Scientist: The target is the flagellar protein FliL from Nitrincola, and the binder is a nanobody.

Target sequence: MKLRLLLGLALILCVGQAQAQEYPGYVELKPFTTNFGQVQSGPLRFVKAEVTLQVAENGSRLDVDKHLPHIRNELVFLFLEQGERDLSTIESQSLLAQKALNSVQRLLIEETGAPQISDLFFTSLVAQ

Starting binder: EVQLVESGGGLVQAGGSLRLSCVASGIDVSSGFMAWYRQPPGNERDWVATIGFGITREADSVKGRFTVSRDNAKNTLYLQMNSLEPEDTATYYCWDFNSDIWGQGTLVTVSS

The predicted pose of the binder on its target:
């Protein structure tokens, strides 16, 4: 009788920790297209972005999923601040990914109390 | 091996101030995100403030009254609490995001 109760407690604890360990998590945003640039003179320019978020080891996938619309909107506003040079090279795209990571972490901290993600990747970033 | 030890809690009258400290060992307070949470009596733990990588954020309920900061030389996280209200009565916890380690908490009681 007593041994069966101890085994039950141990199993519950193991399941909880295994679940956290099994979810290192990548979350892909639905691909989106938006204008870029702060100045509205000349032809419209736009970028098609495919973005992947890496959920931090101790982050909540659920909290990231709940806020995907806000995250996408944050990235749209970030792109409106970018010029052609900010999208033109691998180096400038890497700096932009760091800016995007910081912006999304700030949003998630304000909404959830924690940054939830550890990295952000542009898996595709094509200006037209 | 990560340990967080809070201190600075106590009894204070409404309108008063307190400064909470969280001394860390086994981690560097400057290397990641850390936060303050609080648990009012009989309630769930609520987020208070988070700091890391040049980012600070405070919950709306404490914005303008509470400030999170850190001292890297002392490996210590701080919460400066001003204009305290009875609703701020809670046990305050320090938390390290990367390690998911909590401190033991420090009780703050605000009397009217």
């Amino acid at each position: 009788m007593k041994l069966r109760l101890l085994l039950g407690l141990a199993l519950i604890l193991c399941v909880g920790q295994a679940q956290a360990q099994e979810y290192p998590g990548y979350v892909e945003l639905k691909p989106f297209t938006t204008n870029f640039g702060q100045v509205q003179s000349g032809p419209l320019r736009f970028v098609k972005a495919e973005v992947t978020l890496q959920v931090a080891e101790n982050g909540s996938r659920l909290d990231v999923d709940k806020h995907l619309p806000h995250i996408r909107n944050e990235l749209v506003f970030l792109f409106l601040e970018q010029g052609e040079r900010d999208l033109s090279t691998i180096e400038s795209q890497s700096l932009l990914a760091q800016k995007a990571l910081n912006s999304v972490q700030r949003l998630l901290i304000e909404e959830t109390g924690a940054p939830q993600i550890s990295d952000l990747f542009f898996t595709s970033l094509v200006a037209q | 091996e990560v340990q967080l030890v809070e201190s600075g809690g106590g009894l204070v009258q409404a309108g008063g101030s307190l400064r909470l400290s969280c001394v860390a060992s086994g981690i560097d307070v400057s290397s990641g995100f850390m936060a303050w949470y609080r648990q009012p009596p009989g309630n769930e733990r609520d987020w208070v403030a988070t700091i890391g990588f040049g980012i600070t954020r405070e919950a709306d309920s404490v914005k303008g009254r509470f400030t999170v900061s850190r001292d890297n030389a002392k490996n210590t996280l701080y919460l400066q609490m001003n204009s305290l209200e009875p609703e701020d009565t809670a046990t305050y916890y320090c938390w390290d995001f990367n390690s998911d380690i909590w401190g033991q908490g420090t009780l703050v009681t605000v009397s009217s």

Numbering runs sequentially along each chain, with no antibody scheme. How does the binder sit?

Colleague: Binder F33, W47, T50, I55 and R57 cover a target helix around Q105, R106, I109 and E110. In CDR3, binder W95, F97 and N98 meet the target loops around N58 and P115. All structures and outcomes here are computed, not measured, and may be mistaken. Each trial edits the template, meaning the best design so far.

Scientist: The first trial is T50V/I55Y/R57G/F97L. T50 touches target I109 and hydrogen-bonds to the G113 backbone, I55 touches R106, R57 spans the helix and pairs with E110, and F97 lies against both loops. In your opinion, does affinity go up or down?

Colleague: Down, by prediction, with no reliable placement for the binder. Losing a hydroxyl, a salt bridge and a loop-covering ring could each matter, but the edits can't be separated.

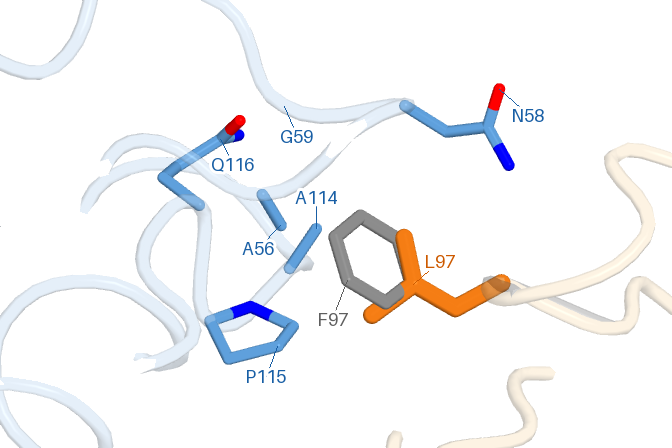
F97L overlaid on the template's pose near target N58, A114 and P115, with the old side chain gray, the new one orange and target residues blue. Only one of the repeated predictions is pictured each time, with dashes for its possible hydrogen bonds; the discussion ignores those that don't recur across predictions.

Scientist: Binder F97 contacts target A56, N58, G59, A114 and P115, and its backbone hydrogen-bonds to N58. Predict the direction in which F97D shifts affinity.

Colleague: Downward; affinity likely drops, and the pose becomes uncertain. A small, charged aspartate is probably a poor cover for alanine, glycine and proline.

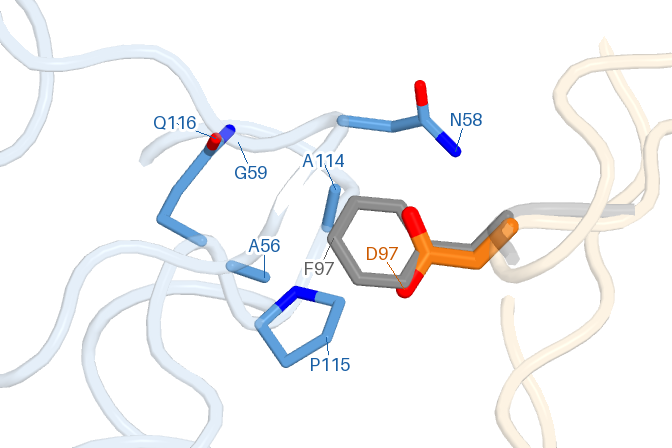
F97D overlaid on the template's pose, beside target A56, N58, G59, A114 and P115.

Scientist: In CDR1, F33 rests against target Q105, I109 and P115. Would you expect F33Y to destabilise the complex?

Colleague: Yes, it is likely destabilised, and no dependable pose emerges. Tyrosine adds only a hydroxyl, so I infer that this largely nonpolar spot lacks room or a partner for it.

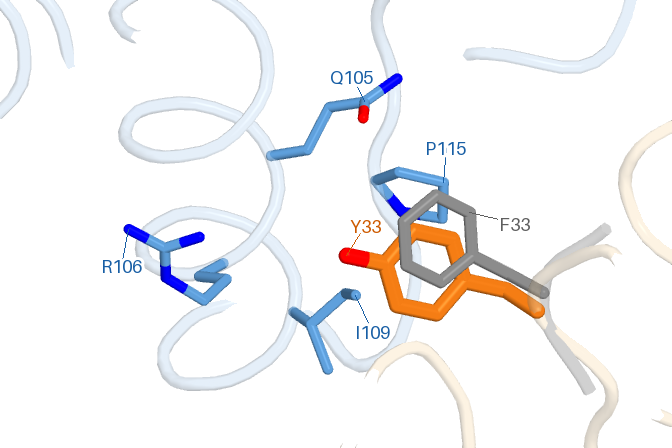
F33Y with target Q105, R106, I109 and P115.

Scientist: G54, in CDR2, has no steady contact with the target. What is the expected outcome of G54D?

Colleague: Probably much improved binding, and this becomes the template. D54 hydrogen-bonds to target N102 and forms both a salt bridge and a backbone hydrogen bond with R106. An acid seems to suit this positively charged stretch of helix, where glycine offered no side chain.

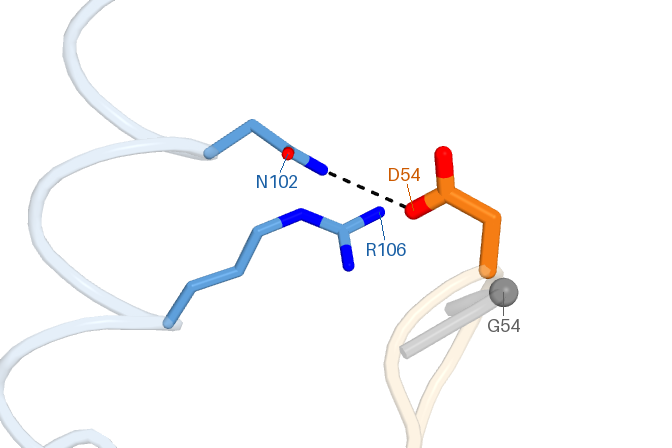
G54D with target N102 and R106.

Scientist: Can you tell me whether F97Y, at the ring lying against the target loops, improves or worsens binding?

Colleague: It worsens predicted binding greatly, leaving the binder's position unresolved. Being aromatic is apparently not enough. The hydroxyl may crowd the loops, or give up its water with nothing in return.

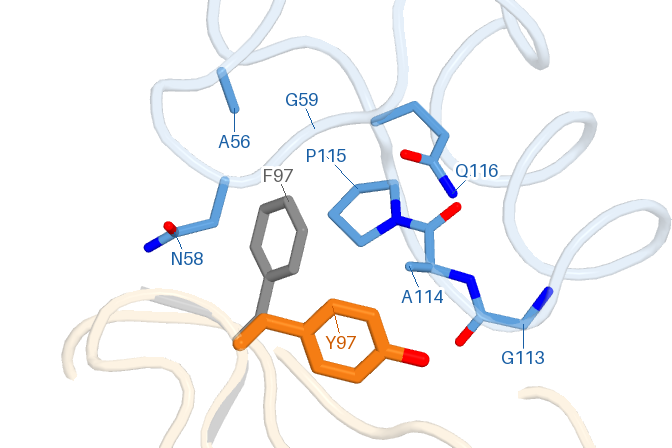
F97Y overlaid on the template's pose, near target N58, G59, A114 and P115.

Scientist: D100, in CDR3, only grazes target N58. I'd welcome your opinion on whether D100L pushes affinity up or down.

Colleague: Far down in the prediction, with no trustworthy pose. Such a faint contact doesn't explain that. The aspartate may help hold CDR3 in shape, but that is conjecture.

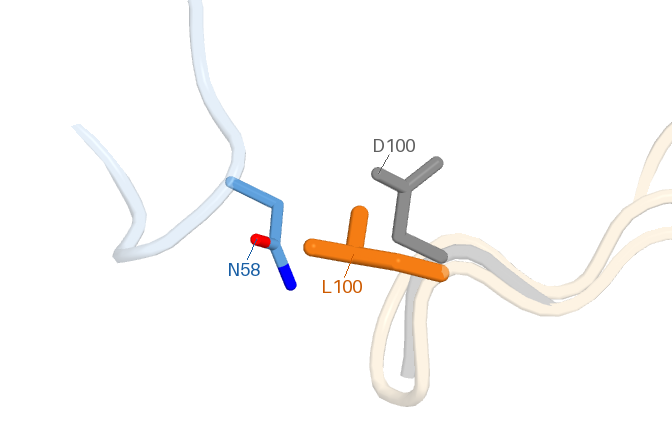
D100L overlaid on the template's pose, beside target N58.

Scientist: Binder D54 bonds to target N102 and R106. Which way does D54K shift affinity?

Colleague: Downward; affinity likely drops. K54 keeps no steady contact with the target. Lysine puts a positive charge near R106, so repulsion plausibly replaces attraction.

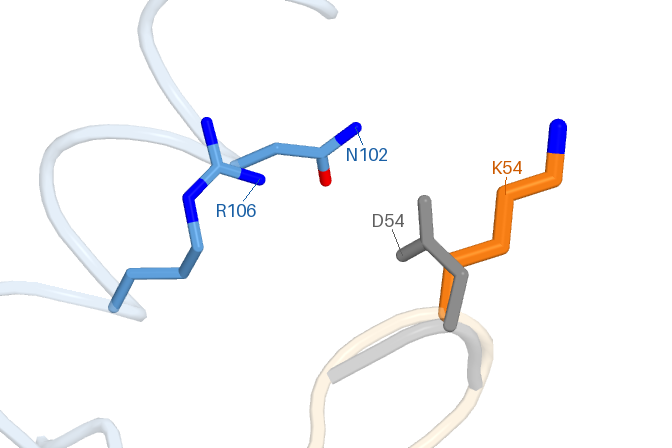
D54K with target N102 and R106.

Scientist: Take D54S/W95L/F97L/D100S. D54 engages target N102 and R106, W95 touches A114, F97 covers the loops and D100 brushes N58. Would that destabilise the complex?

Colleague: Yes, likely by a lot, and the binder can't be placed with confidence. Two acids go and two aromatics shrink, which may weaken the hold on helix and loops together. No single edit can be blamed.

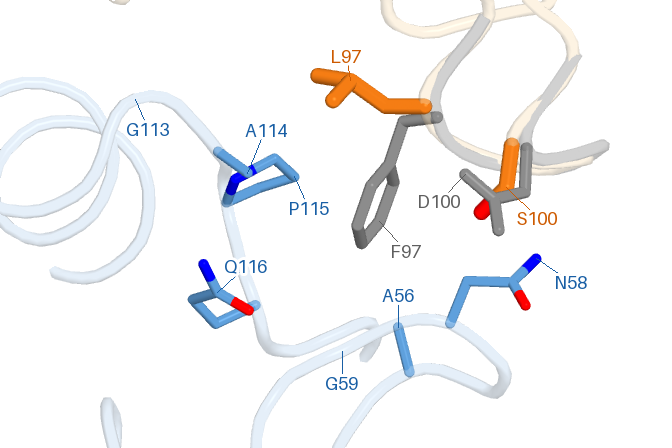
F97L and D100S overlaid on the template's pose, near target N58, G59, A114 and P115.

Scientist: Binder R57 lies against target R106 and I109, close to the former's positive charge, and makes a salt bridge with E110. What is the expected outcome of R57L?

Colleague: Probably improved binding, so it joins D54 in the template. L57 still contacts R106 and I109. Leucine likely suits the isoleucine and the arginine's hydrocarbon stem while removing the repulsion.

The interface also adjusts. Binder Y37 gains a hydrogen bond to the target G113 backbone as T50 loses its own, W47 gains contact with E110, and D54 loses its salt bridge. The design thus advances despite giving up salt bridges.

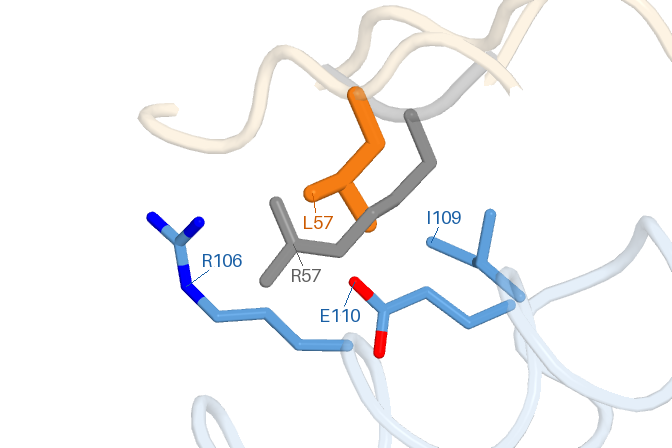
R57L with target R106, I109 and E110.

Scientist: Now F33Y/L57Y/F97I/S99T. F33 meets target Q105, I109 and P115, L57 meets R106 and I109, F97 covers the loops and S99 skims N58. Does this improve or worsen binding?

Colleague: It is predicted to worsen it sharply, with no convincing pose. F33Y was unfavorable alone and may contribute, but the other edits' shares are unknown.

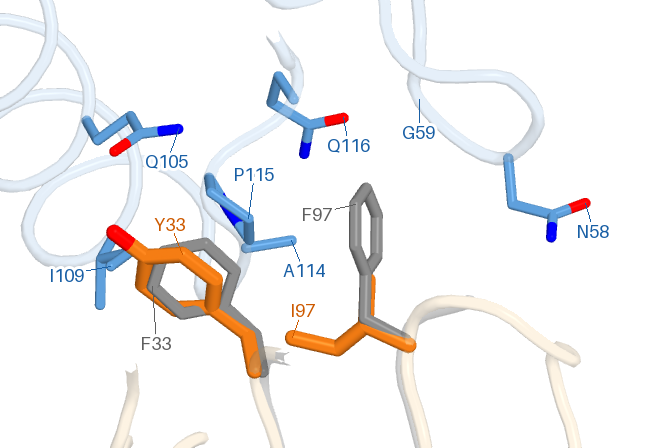
F97I and F33Y overlaid on the template's pose, near target N58, Q105, I109 and P115.

Scientist: D54 now hydrogen-bonds to target N102 and, through a backbone bond, to R106. Does D54T push affinity up or down?

Colleague: Down, as modelled. T54 keeps the N102 bond but loses the one to R106. Aspartate may position the loop better, or still attract R106 without a steady salt bridge.

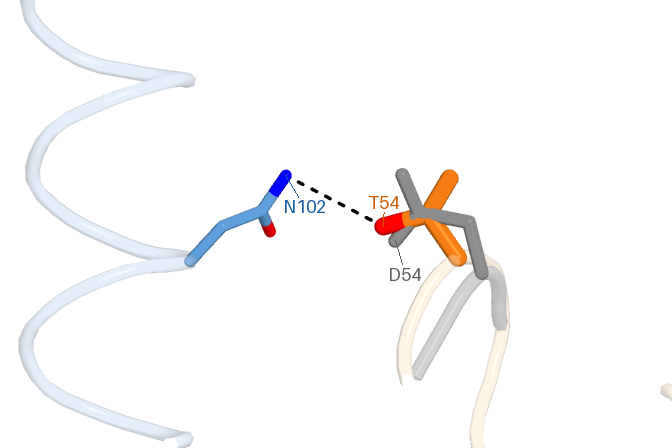
D54T with target N102.

Scientist: Binder I55 touches target N102 and R106, N98 makes a backbone hydrogen bond to N58, and S99 and D100 brush that same asparagine. Predict the direction for I55W/N98T/S99T/D100L.

Colleague: Steeply downward; affinity likely drops, and the pose is in doubt. D100L was costly alone and could suffice, so this says little about tryptophan's bulk or the threonines.

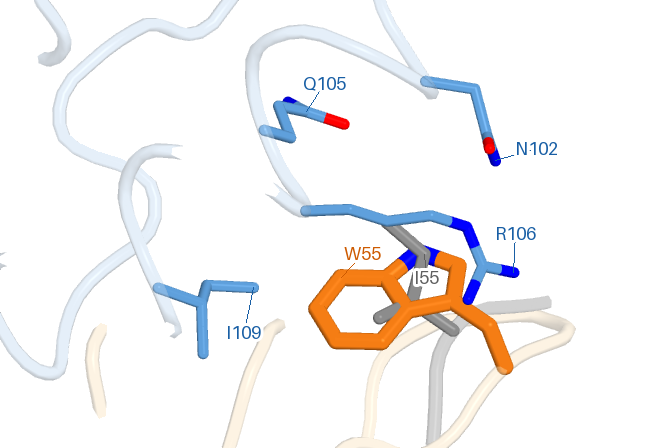
I55W overlaid on the template's pose, with target N102, Q105, R106 and I109.

Scientist: Consider G32Y/D54G/L57G/E58S. Binder G32 and E58 have no steady target contacts, D54 bonds to N102 and R106, and L57 lies on R106 and I109. Would you expect destabilisation?

Colleague: Yes, the complex is likely destabilised. Y32 and G54 make no steady contact, G57 just skims target I109 and E110, and S58 grazes E110. Binder I55 gains Q105 and I109, T50 replaces Y37 at G113, and W47 loses E110. Stripping the side chains from 54 and 57 is a plausible cause, though it isn't isolated.

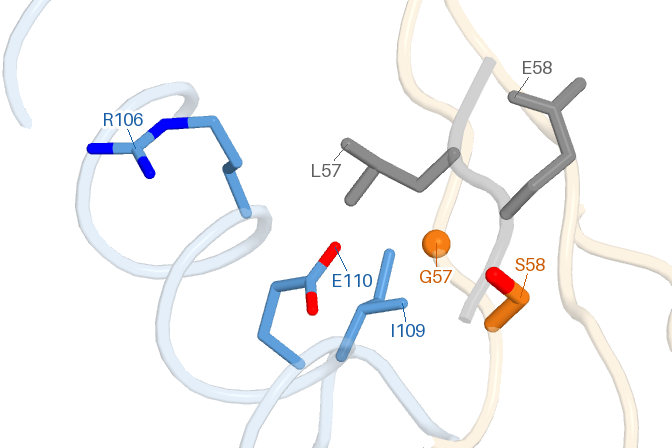
L57G and E58S with target R106, I109 and E110.

Scientist: What is the expected outcome of G32H/G52A/F53P/T56R? Of those binder residues, only T56 reaches the target, lightly touching R106.

Colleague: Probably improved binding, and all four enter the template. P53 grazes target N102, while the other new residues have no steady contact. Elsewhere, binder I55 gains I109, L57 gains E110 and D100 settles against N58, although D54 loses its N102 bond. The effect looks indirect: replacing glycines and adding proline may stiffen the loops in a useful shape. No one edit can take the credit.

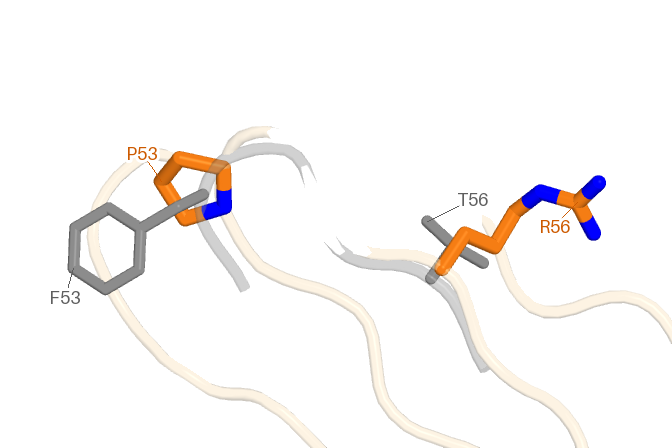
T56R and F53P, with no target residue close enough to be drawn.

Scientist: Next is F33Y/L57F/S99A/D100E. F33 sits on target Q105, I109 and P115, L57 on R106, I109 and E110, and D100 on N58, which S99 brushes. Does binding improve or worsen?

Colleague: It worsens greatly in the prediction, and no firm pose is found. The hydroxyl at 33 is again a suspect, though the larger side chains at 57 and 100 could also fit badly.

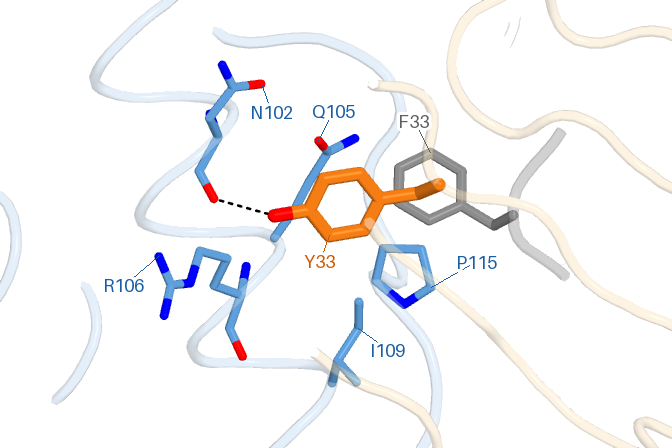
F33Y with target N102, Q105, R106, I109 and P115.

Scientist: With L57 against target R106, I109 and E110, what's your opinion of L57R: affinity up or down?

Colleague: Predicted affinity goes far down. R57 only skims I109 and E110, and the earlier salt bridge doesn't return. Binder W47 loses I109 and E110, and the G113 bond passes from Y37 to T50. A positive charge near target R106 probably unsettles the neighboring packing, consistent with leucine's earlier advantage.

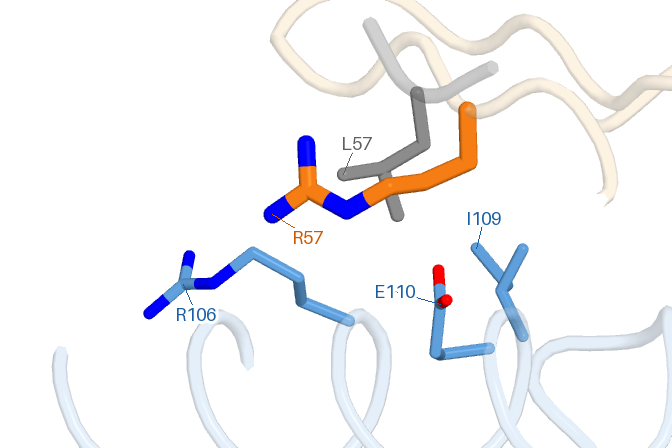
L57R with target R106, I109 and E110.

Scientist: Predict the direction for F33M, which replaces the ring against target Q105, I109 and P115.

Colleague: Downward; affinity likely drops. M33 keeps I109 and P115 but loses Q105. Binder I55 loses I109, F97 loses G59 and W95 shifts from A114 to P115, while D54 regains N102. Methionine is nonpolar, but its flexible chain probably fills this space less well than a flat ring.

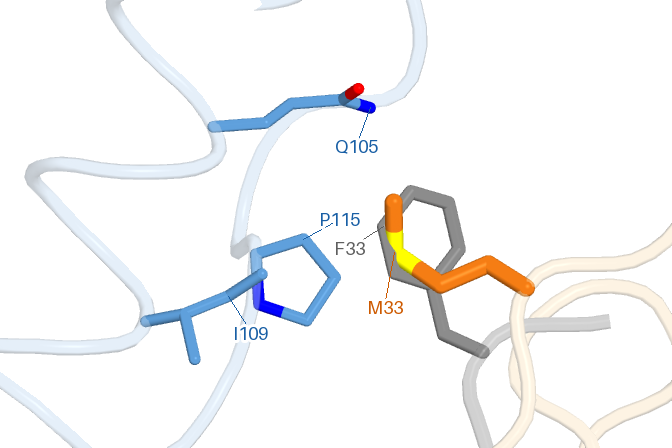
F33M with target Q105, I109 and P115.

Scientist: Would F33K, at that same contact with target Q105, I109 and P115, destabilise the complex?

Colleague: Yes, likely severely, with no credible pose. Burying a charge against isoleucine and proline is probably expensive, on top of losing the ring.

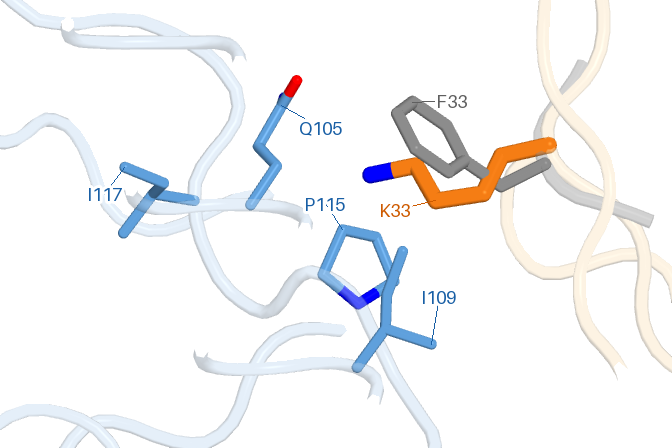
F33K overlaid on the template's pose, with target Q105, I109, P115 and I117.

Scientist: Which design comes out best overall?

Colleague: The one carrying G32H/G52A/F53P/G54D/T56R/R57L. Its predicted binding is far better than the start's, and its interface is modelled with confidence.

Final binder: EVQLVESGGGLVQAGGSLRLSCVASGIDVSSHFMAWYRQPPGNERDWVATIAPDIRLEADSVKGRFTVSRDNAKNTLYLQMNSLEPEDTATYYCWDFNSDIWGQGTLVTVSS

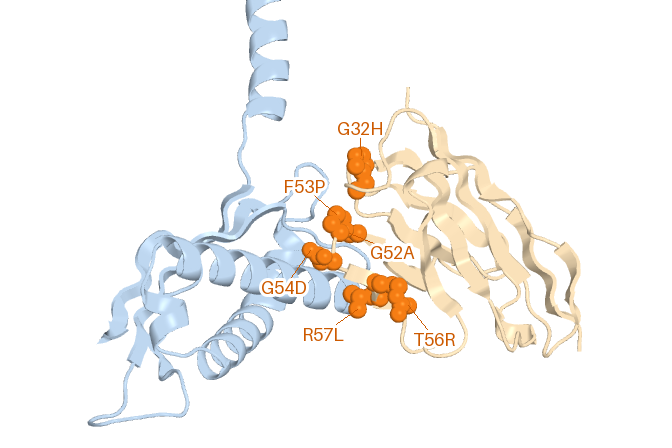
The whole final complex, with the target pale blue, the binder pale orange and side chains that differ from the start as orange spheres.

Scientist: What does this target want from a binder?

Colleague: The predictions favor nonpolar cover over target I109 and the loop at A114 and P115. That means phenylalanine at binder 33, bridging helix and loop, and at 97, covering both loops. Binder W47, T50, I55 and W95 complete that surface, with Y37 hydrogen-bonding to target G113 and binder N98 to target N58, though none of these was edited alone.

Beside target R106, they favor aspartate at binder 54 and leucine at 57. Aspartate is also worth keeping at 100, and H32, A52, P53 and R56 are supported as a group. They disfavor tyrosine or a charge in place of either phenylalanine, methionine at 33, threonine at 54, leucine at 100, and a positive charge at 54 or 57.